# Substitutions in a minibinder against a Spo0A C-terminal domain protein

The surface covered by this binder was mostly helical: a patch of alanines, leucines and other nonpolar residues, edged by charged side chains and a loop. It belonged to a Lachnospiraceae protein containing the C-terminal domain of the sporulation initiation factor Spo0A. All structures described here were computed models, and all outcomes were predictions drawn from them, not measurements.

Target sequence: MHKYQSYERELKKILIHMGITPNYRGYDYIVLAIQLSFENPARLQYVTKELYPVIGKKYRTDWRAVEHSIRVTILRSWESDPTRFEKFLGMRNKEKPSAGKFLAALYAYLLIEFEEEAI

Starting binder sequence: DEEEDEEISEEEEDFIFKILIRIAAMYHKSKNSPEVLSFLRQLFRALRSGDISKAVSIFKKVFAKQQ

Co-folded model of the target and the binder:
Amino acid sequence: MHKYQSYERELKKILIHMGITPNYRGYDYIVLAIQLSFENPARLQYVTKELYPVIGKKYRTDWRAVEHSIRVTILRSWESDPTRFEKFLGMRNKEKPSAGKFLAALYAYLLIEFEEEAI
Amino acid sequence: DEEEDEEISEEEEDFIFKILIRIAAMYHKSKNSPEVLSFLRQLFRALRSGDISKAVSIFKKVFAKQQ
Repeated sequence: MHKYQSYERELKKILIHMGITPNYRGYDYIVLAIQLSFENPARLQYVTKELYPVIGKKYRTDWRAVEHSIRVTILRSWESDPTRFEKFLGMRNKEKPSAGKFLAALYAYLLIEFEEEAI
Repeated sequence: DEEEDEEISEEEEDFIFKILIRIAAMYHKSKNSPEVLSFLRQLFRALRSGDISKAVSIFKKVFAKQQ
């Protein structure tokens, strides 16, 4: 009955496989962003208003710093091996995604691919 | 043996993800309706296969049923 807890473990596995590790601040922001999206997916429509500021408040920073940290983290992963974005997130465009698109794709993948293994 | 590897433009991909998020918000509002989840799965599969025309068709079905 704890589907977010199941997705959280899978989320962390995906991030590590993409070269996004817990020692980067962007990792923590991405994990929290996905949690907030499972709680209310509409936050993904309004990331600068409804998502990043909530994260910034928890980590005592502003929403622009949150977005920047996520973008830097995505860039590092992209530069290391861009094929992982297609393999894990189904992104078929060959250009580095924006922070908002990355989070949306990651959320959608987790929701849809791991929504139900109960049966 | 080769899957159709259809490249889509950045604008097309952005649009499809916007639609997907709107349907996910609808899923949340519907208290996790299995019918809405079925549309999400169909949309995501169409996106992953690069079948944009199918993705648009799914969107039309979902939002054409609004009251």

The 67-residue minibinder laid two of its three helices on the target. In helix 1, binder F17, L20, I21 and A24 covered the region around target A104, A105, Y107 and A108, while binder E13 and D14 paired with target K101. In helix 2, binder L40, R41 and F44 gathered around target I112. Each trial altered the best design so far, called the baseline, and was compared with it.

## Trial 1: A to M at position 24

Binder A24, in helix 1, rested against target Y107. The methionine variant was predicted to bind more strongly and became the baseline. M24 kept that contact and also reached target A108 and L111, so its longer, flexible side chain probably covered nonpolar surface beyond the reach of a methyl group.

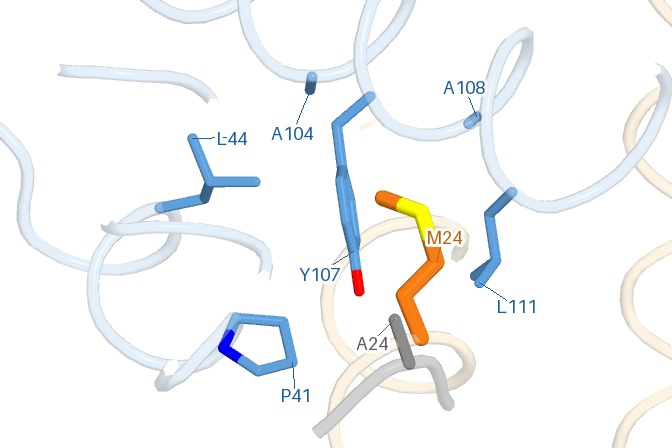
A to M at position 24, with the old side chain gray, the new one orange, and target residues including Y107, A108 and L111 blue. In every panel, a dashed line is a polar contact in that particular model; the discussion ignores those that don't recur across predictions.

## Trial 2: E to I at position 6, N to S at 32, R to Y at 41, L to A at 47

Binder R41 lay against target I112. Binder E6 grazed target R92, binder L47 grazed target G90 and R92, and binder N32 had no lasting partner. The substitutions amounted to a large predicted loss and were discarded. The variant could not be placed reliably on the target, leaving no contacts to show which change was responsible.

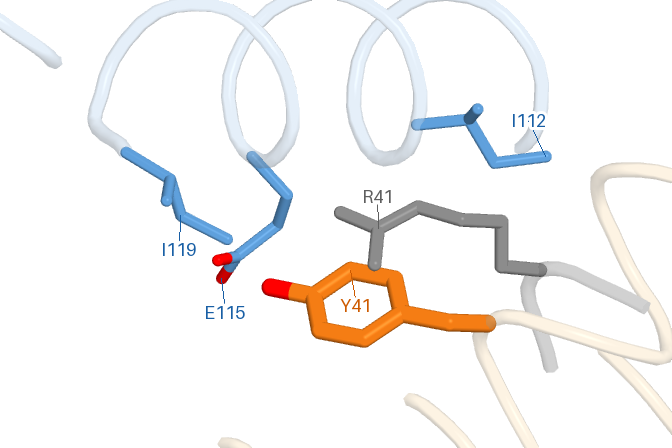
R to Y at position 41, with target I112, E115 and I119.

## Trial 3: L to K at position 20, L to V at 47

Both binder leucines made only light contact, L20 with target A108 and L47 with target G90 and R92. The computed verdict was a large loss, and the baseline stood. No dependable binding geometry emerged. A lysine charge beside the nonpolar patch may have been costly, but so may valine, a poorer helix former than leucine.

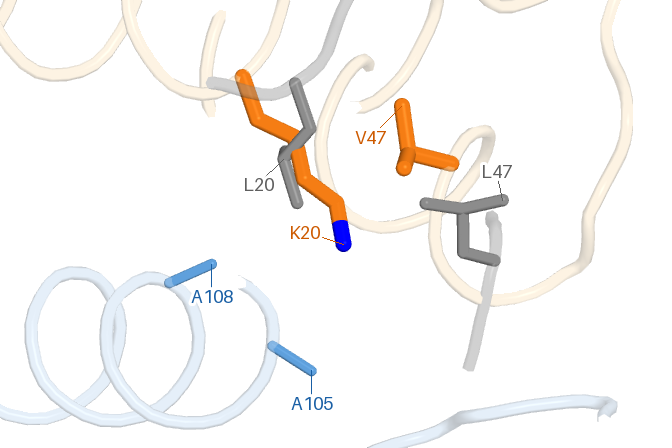
L to K at position 20 and L to V at 47, with target A105 and A108.

## Trial 4: F to Y at position 17, Y to N at 27

Binder F17 sat on target K101 and A105, and binder Y27 on target L111. Predicted affinity was neither clearly raised nor lowered, and the pair was not kept. Y17 retained both partners, N27 only brushed target L111, and binder F44 gained contact with target E113. Keeping an aromatic ring at 17 probably preserved its packing, although opposing effects could have cancelled.

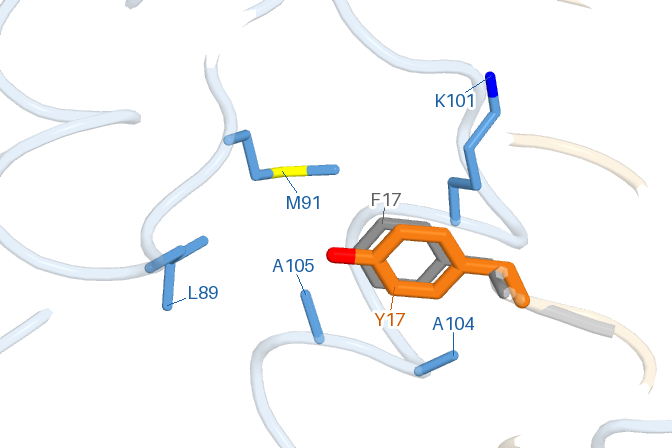
F to Y at position 17, with target L89, M91, K101, A104 and A105.

## Trial 5: E to D at position 6, R to Y at 22

Binder E6 skimmed target R92, and binder R22 skimmed target Q45. According to the prediction, the variant bound far worse than the baseline, which was retained. D6 had no steady partner, Y22 still grazed target Q45, and binder A25 lost its contact with target A42. These small shifts did not explain so large a loss.

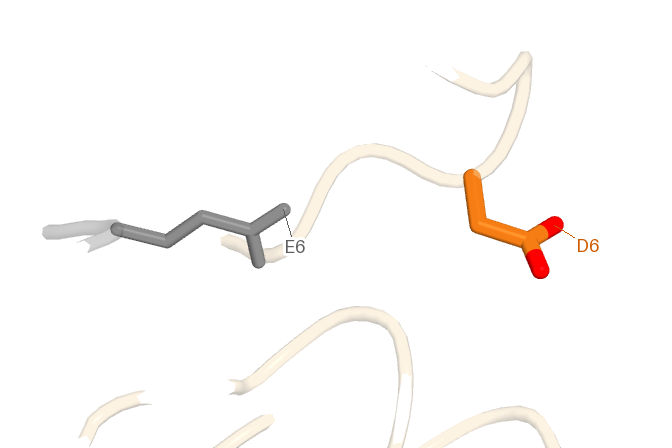
E to D at position 6, with the old binder laid onto the new pose and no target residue near enough to draw.

## Trial 6: E to F at position 4, A to V at 25, P to K at 34, R to K at 48

Binder E4 and P34 had no stable contacts, and binder A25 touched target A42. Binder R48 engaged the target through a hydrogen bond to the K87 backbone, packing against G90 and Y109, and a salt bridge with E113. With these substitutions applied, predicted binding went up, and all four were carried forward.

V25 spanned target P41 and A42, K34 grazed target E117, and F4 remained free. K48 kept only target G90 of the former partners and made a backbone hydrogen bond with target R92. Binder F17, M24 and L37 gained target M91, A104 and E115, respectively, while binder R45 lost its salt bridge to target E113. Broader nonpolar packing may have outweighed the lost charge pairs, but no single substitution could be credited.

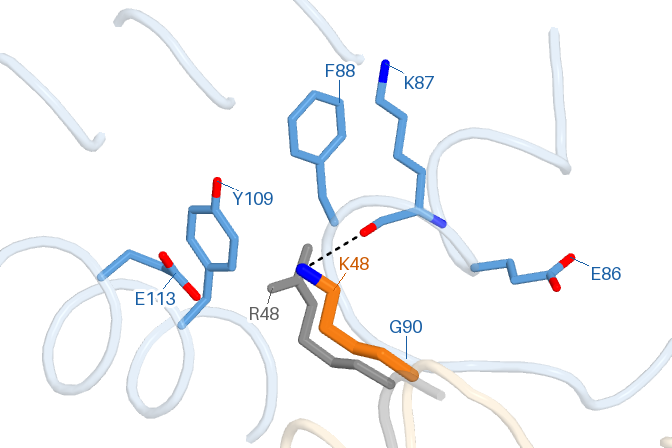
R to K at position 48, with target K87, G90, Y109 and E113 among the residues drawn.

## Trial 7: F to E at position 4, M to V at 24, Y to K at 27, K to L at 48

Binder F4 had no regular partner, whereas M24 covered target A104, Y107, A108 and L111. Binder Y27 touched target L111 and hydrogen-bonded to target E115, and binder K48 met target G90 and R92. The variant was expected to bind far less strongly and was dropped. Its placement on the target was uncertain. Short, branched valine plausibly lacked methionine's reach, though the other changes could also have contributed.

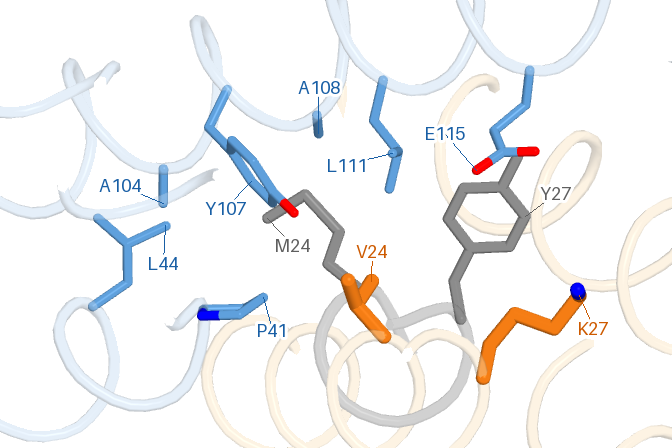
M to V at position 24 and Y to K at 27, with target residues including A104, Y107, L111 and E115.

## Trial 8: K to G at position 31, R to E at 45

Neither binder K31, in a loop, nor R45, in helix 2, held a steady target contact. The pair was a predicted gain for binding and entered the baseline. The new residues also lacked partners, but binder N32 gained a hydrogen bond to target E115, binder F44 reached target A105, and binder L37 left target E115. The benefit was presumably indirect, perhaps from an easier turn at glycine or an altered charge balance.

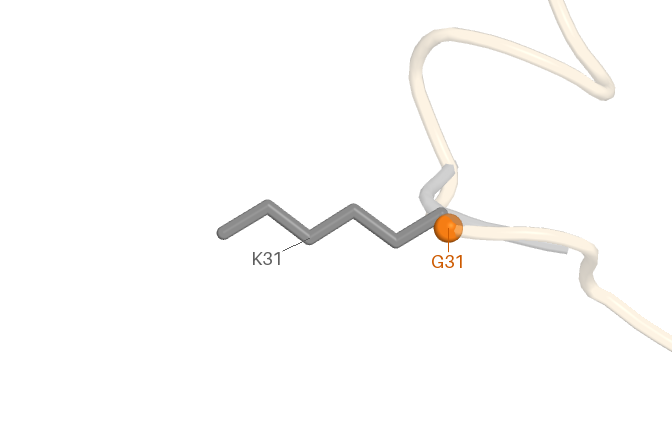
K to G at position 31, with no target residue close enough to draw.

## Trial 9: F to M at position 44

Binder F44 lay across target A105, A108, Y109 and I112. The computed verdict on methionine was neutral, and the baseline stayed. M44 touched only target A108 and I112. At target E115, packing by binder L37 replaced the hydrogen bond from binder N32. The ring's wider coverage apparently brought little net benefit.

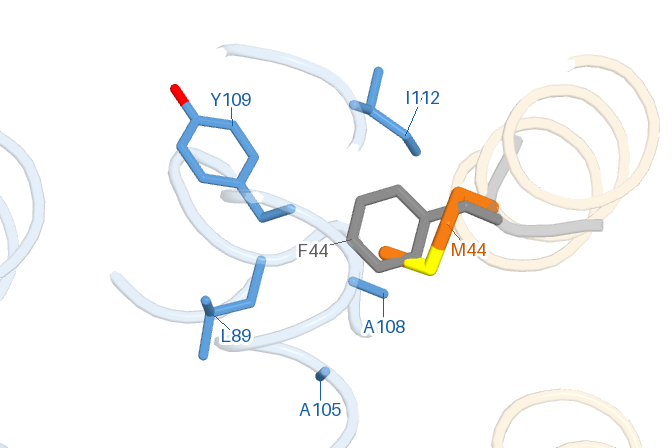
F to M at position 44, with target L89, A105, A108, Y109 and I112.

## Trial 10: I to A at position 23

Binder I23, in helix 1, had no persistent target contact. Relative to the baseline, alanine lowered the predicted affinity and was rejected. A23 had no partner either, but binder F17 lost target A104, and target E115 again traded binder N32 for L37. Isoleucine may have supported the binder's own fold and so positioned its neighbors.

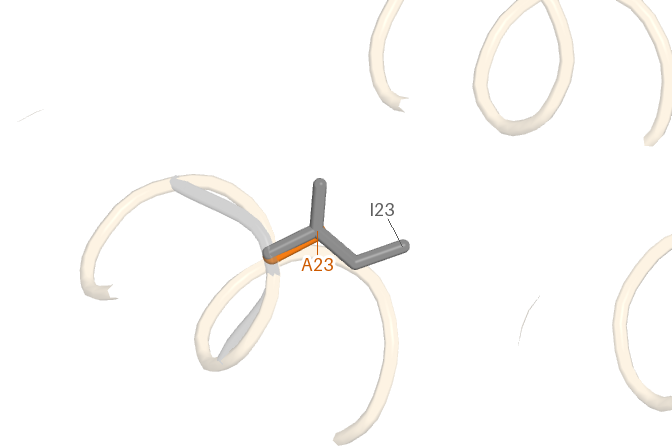
I to A at position 23, with no target residue within drawing range.

## Trial 11: S to R at position 9, V to F at 56

Binder S9, in the opening loop, and V56, in helix 3, made no regular contact with the target. The variant was predicted to bind about as well as the baseline and was not adopted. Target E115 switched from binder N32 to L37, but neither new side chain engaged the target, which probably explained the tolerance.

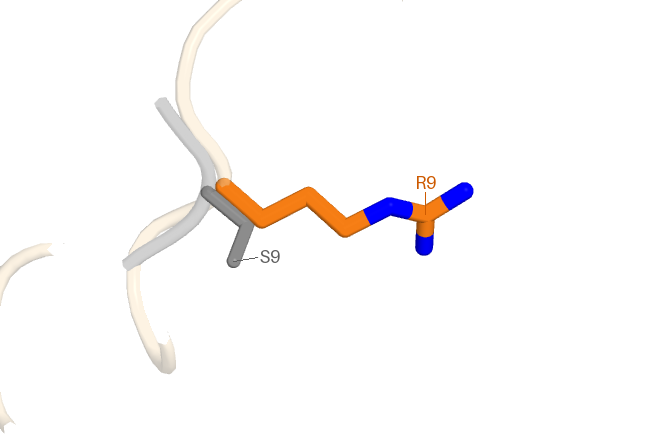
S to R at position 9, with no target residue near enough to show.

## Trial 12: F to Y at position 59

Binder F59, in helix 3, lacked a steady target partner. With tyrosine in its place, modelled binding stayed roughly flat, and the baseline was unchanged. The added hydroxyl found no target contact. The exchange of binder N32 for L37 at target E115 recurred, suggesting that these arrangements interchanged easily.

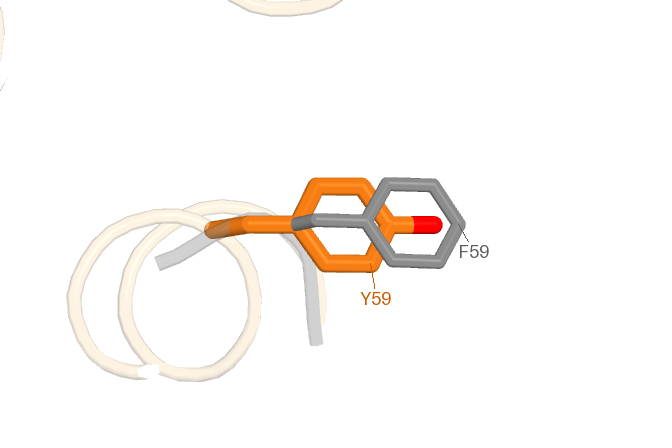
F to Y at position 59, with no target residue close enough to appear.

## Trial 13: F to R at position 17, R to E at 41

Binder F17 rested on target K101 and A104, while binder R41 touched target I112 and formed a salt bridge with target E116. The variant was predicted to bind less strongly and was set aside. R17 kept only target K101, and E41 only target I112. Binder D14 lost its salt bridge to target K101, and binder N32 and F44 lost target E115 and A105, respectively. Each substitution brought like charges together, so either could have been at fault.

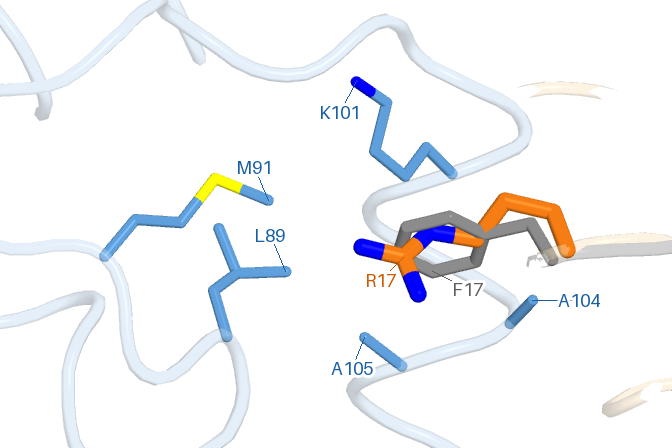
F to R at position 17, with target L89, M91, K101, A104 and A105.

## Trial 14: M to R at position 24, H to I at 28

Binder M24 occupied the surface formed by target A104, Y107, A108 and L111, and binder H28 leaned on target P41. The pair was a large loss for predicted binding and was not retained. No trustworthy complex resulted. Burying arginine's charge on nonpolar surface was a likely cause, although the histidine's removal was not tested separately.

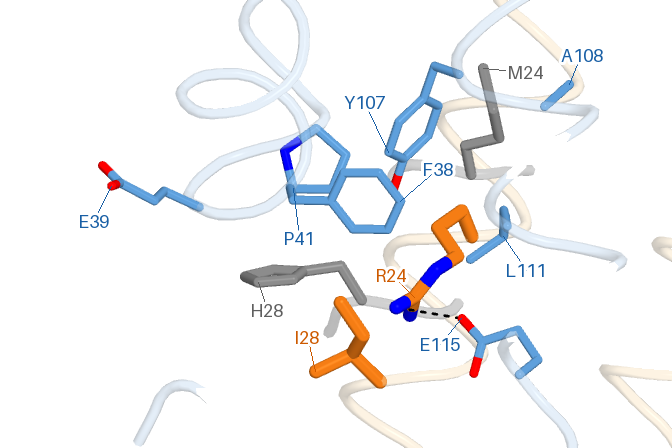
M to R at position 24 and H to I at 28, with target residues including E39, P41, Y107 and L111.

## Trial 15: E in place of F at position 17

The ring of binder F17 contacted target K101 and A104. The computed verdict on glutamate was a loss, so phenylalanine stayed. E17 touched target K101 and hydrogen-bonded to its backbone, but gave up target A104, which binder L20 picked up. Binder R41 left target I112, and target E115 passed from binder N32 to L37. Despite the nearby lysine, this site seemed to prefer an aromatic ring to a complementary charge.

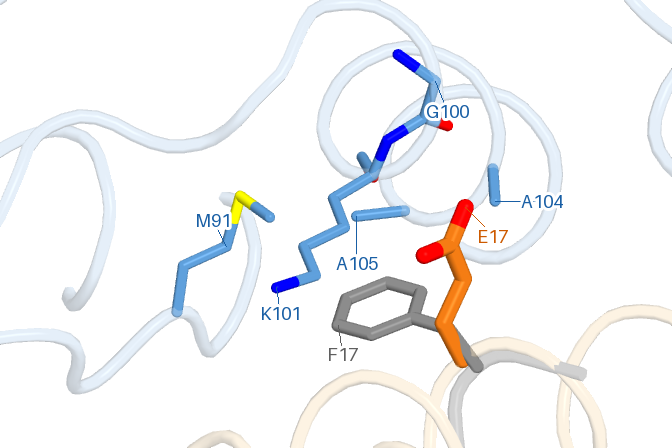
F to E at position 17, with target M91, G100, K101, A104 and A105.

## Trial 16: E to D at position 13, F to E at 17

Binder E13 both packed and formed a salt bridge with target K101, while binder F17 touched target K101 and A104. Predicted affinity fell relative to the baseline, and neither substitution was kept. The shorter D13 retained only the salt bridge, and E17 again met target K101 and its backbone. Binder F44 lost target A105, and binder L37 replaced N32 at target E115. Given the previous trial, losing the ring could have sufficed to explain the decline.

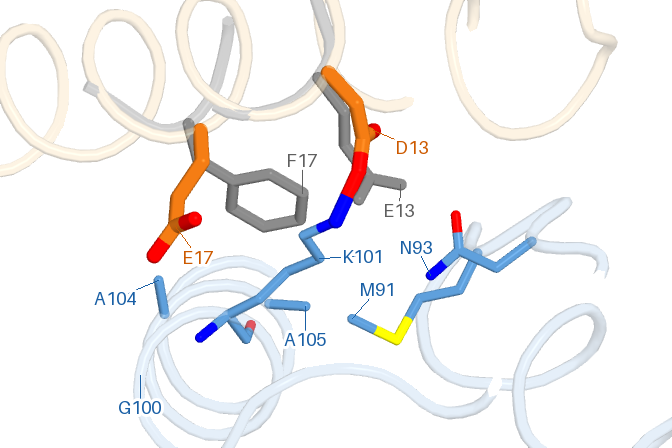
E to D at position 13 and F to E at 17, with target residues including M91, N93 and K101.

## Trial 17: E to D at position 6

Binder E6 made glancing contact with target R92. According to the prediction, the aspartate variant bound much like the baseline, which remained in place. D6 packed against target R92 and formed a salt bridge with it, and binder L37 gained target E115. A charge pair on a loop may have added little because water competed for both partners. The result pointed toward R to Y at position 22 as the liability in trial 5, although the baseline had since changed.

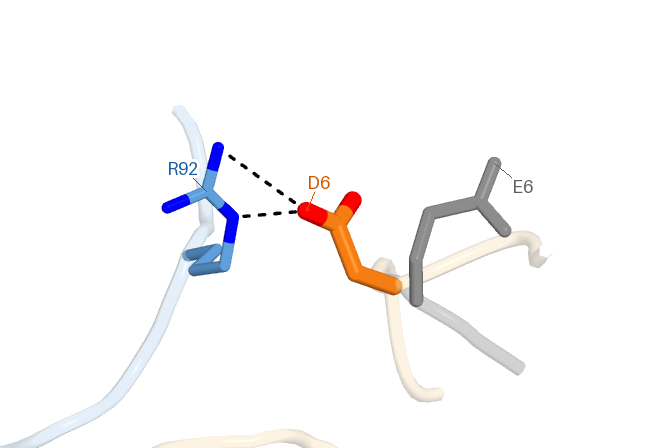
E to D at position 6, with target R92.

## Trial 18: L to I at position 40, F to S at 44

Binder L40 touched target L111 and I112, and binder F44 covered target A105, A108, Y109 and I112. With both substitutions applied, predicted binding rose, and both were kept. I40 retained target I112, which S44 only grazed. Elsewhere, binder F17 reached target L89, binder L37 reached target L111, and binder H28 hydrogen-bonded to the backbone of target E39, while binder N32 lost its bond to target E115. Less bulk on helix 2 may have let the binder settle differently, but the two effects were not separated.

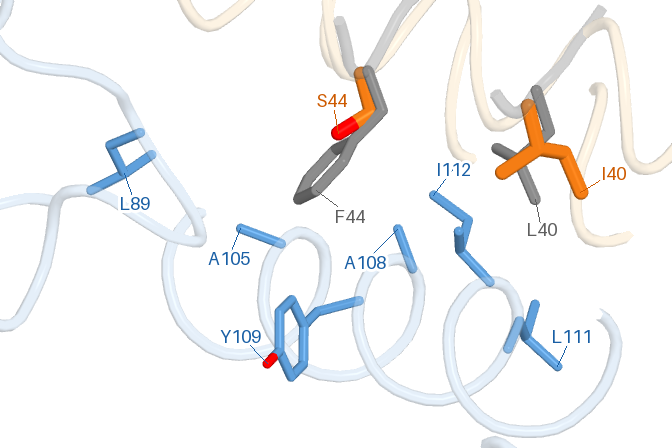
L to I at position 40 and F to S at 44, with target residues including A108, Y109, L111 and I112.

## The resulting design

The design from trial 18 was the best overall and was predicted to bind far better than the start. It carried M24 from trial 1; F4, V25, K34 and K48 from trial 6; G31 and E45 from trial 8; and I40 and S44.

Final sequence: DEEFDEEISEEEEDFIFKILIRIMVMYHKSGNSKEVLSFIRQLSEALKSGDISKAVSIFKKVFAKQQ

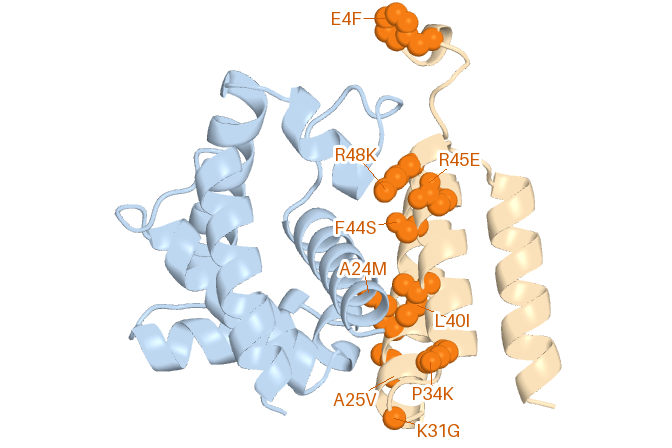
The whole final complex, with the target pale blue, the binder pale orange, and side chains that differ from the start as orange spheres.

## What the target wanted from a binder

The predictions favored a nonpolar face on binder helix 1. The clearest preferences were an aromatic ring at position 17, against target K101 and A104, and methionine at 24, across target Y107, A108 and L111. Binder L20, I21 and V25 completed that face, with I23 apparently supporting it indirectly. At its edges, binder E13 and D14 paired with target K101, and binder Y27 and H28 hydrogen-bonded to target E115 and E39, although none of these polar residues was tested alone.

On helix 2, the favored design placed binder L37, I40 and R41 around target I112, with the arginine also pairing with target E116, and binder K48 beside target G90. Position 44 did not need a large ring.

The predictions disfavored glutamate at binder position 17 and alanine at 23. With less certainty, because the substitutions came in groups, they also argued against positive charge at 17, 20 or 24, valine at 24, and replacement of binder R22, R41 or L47.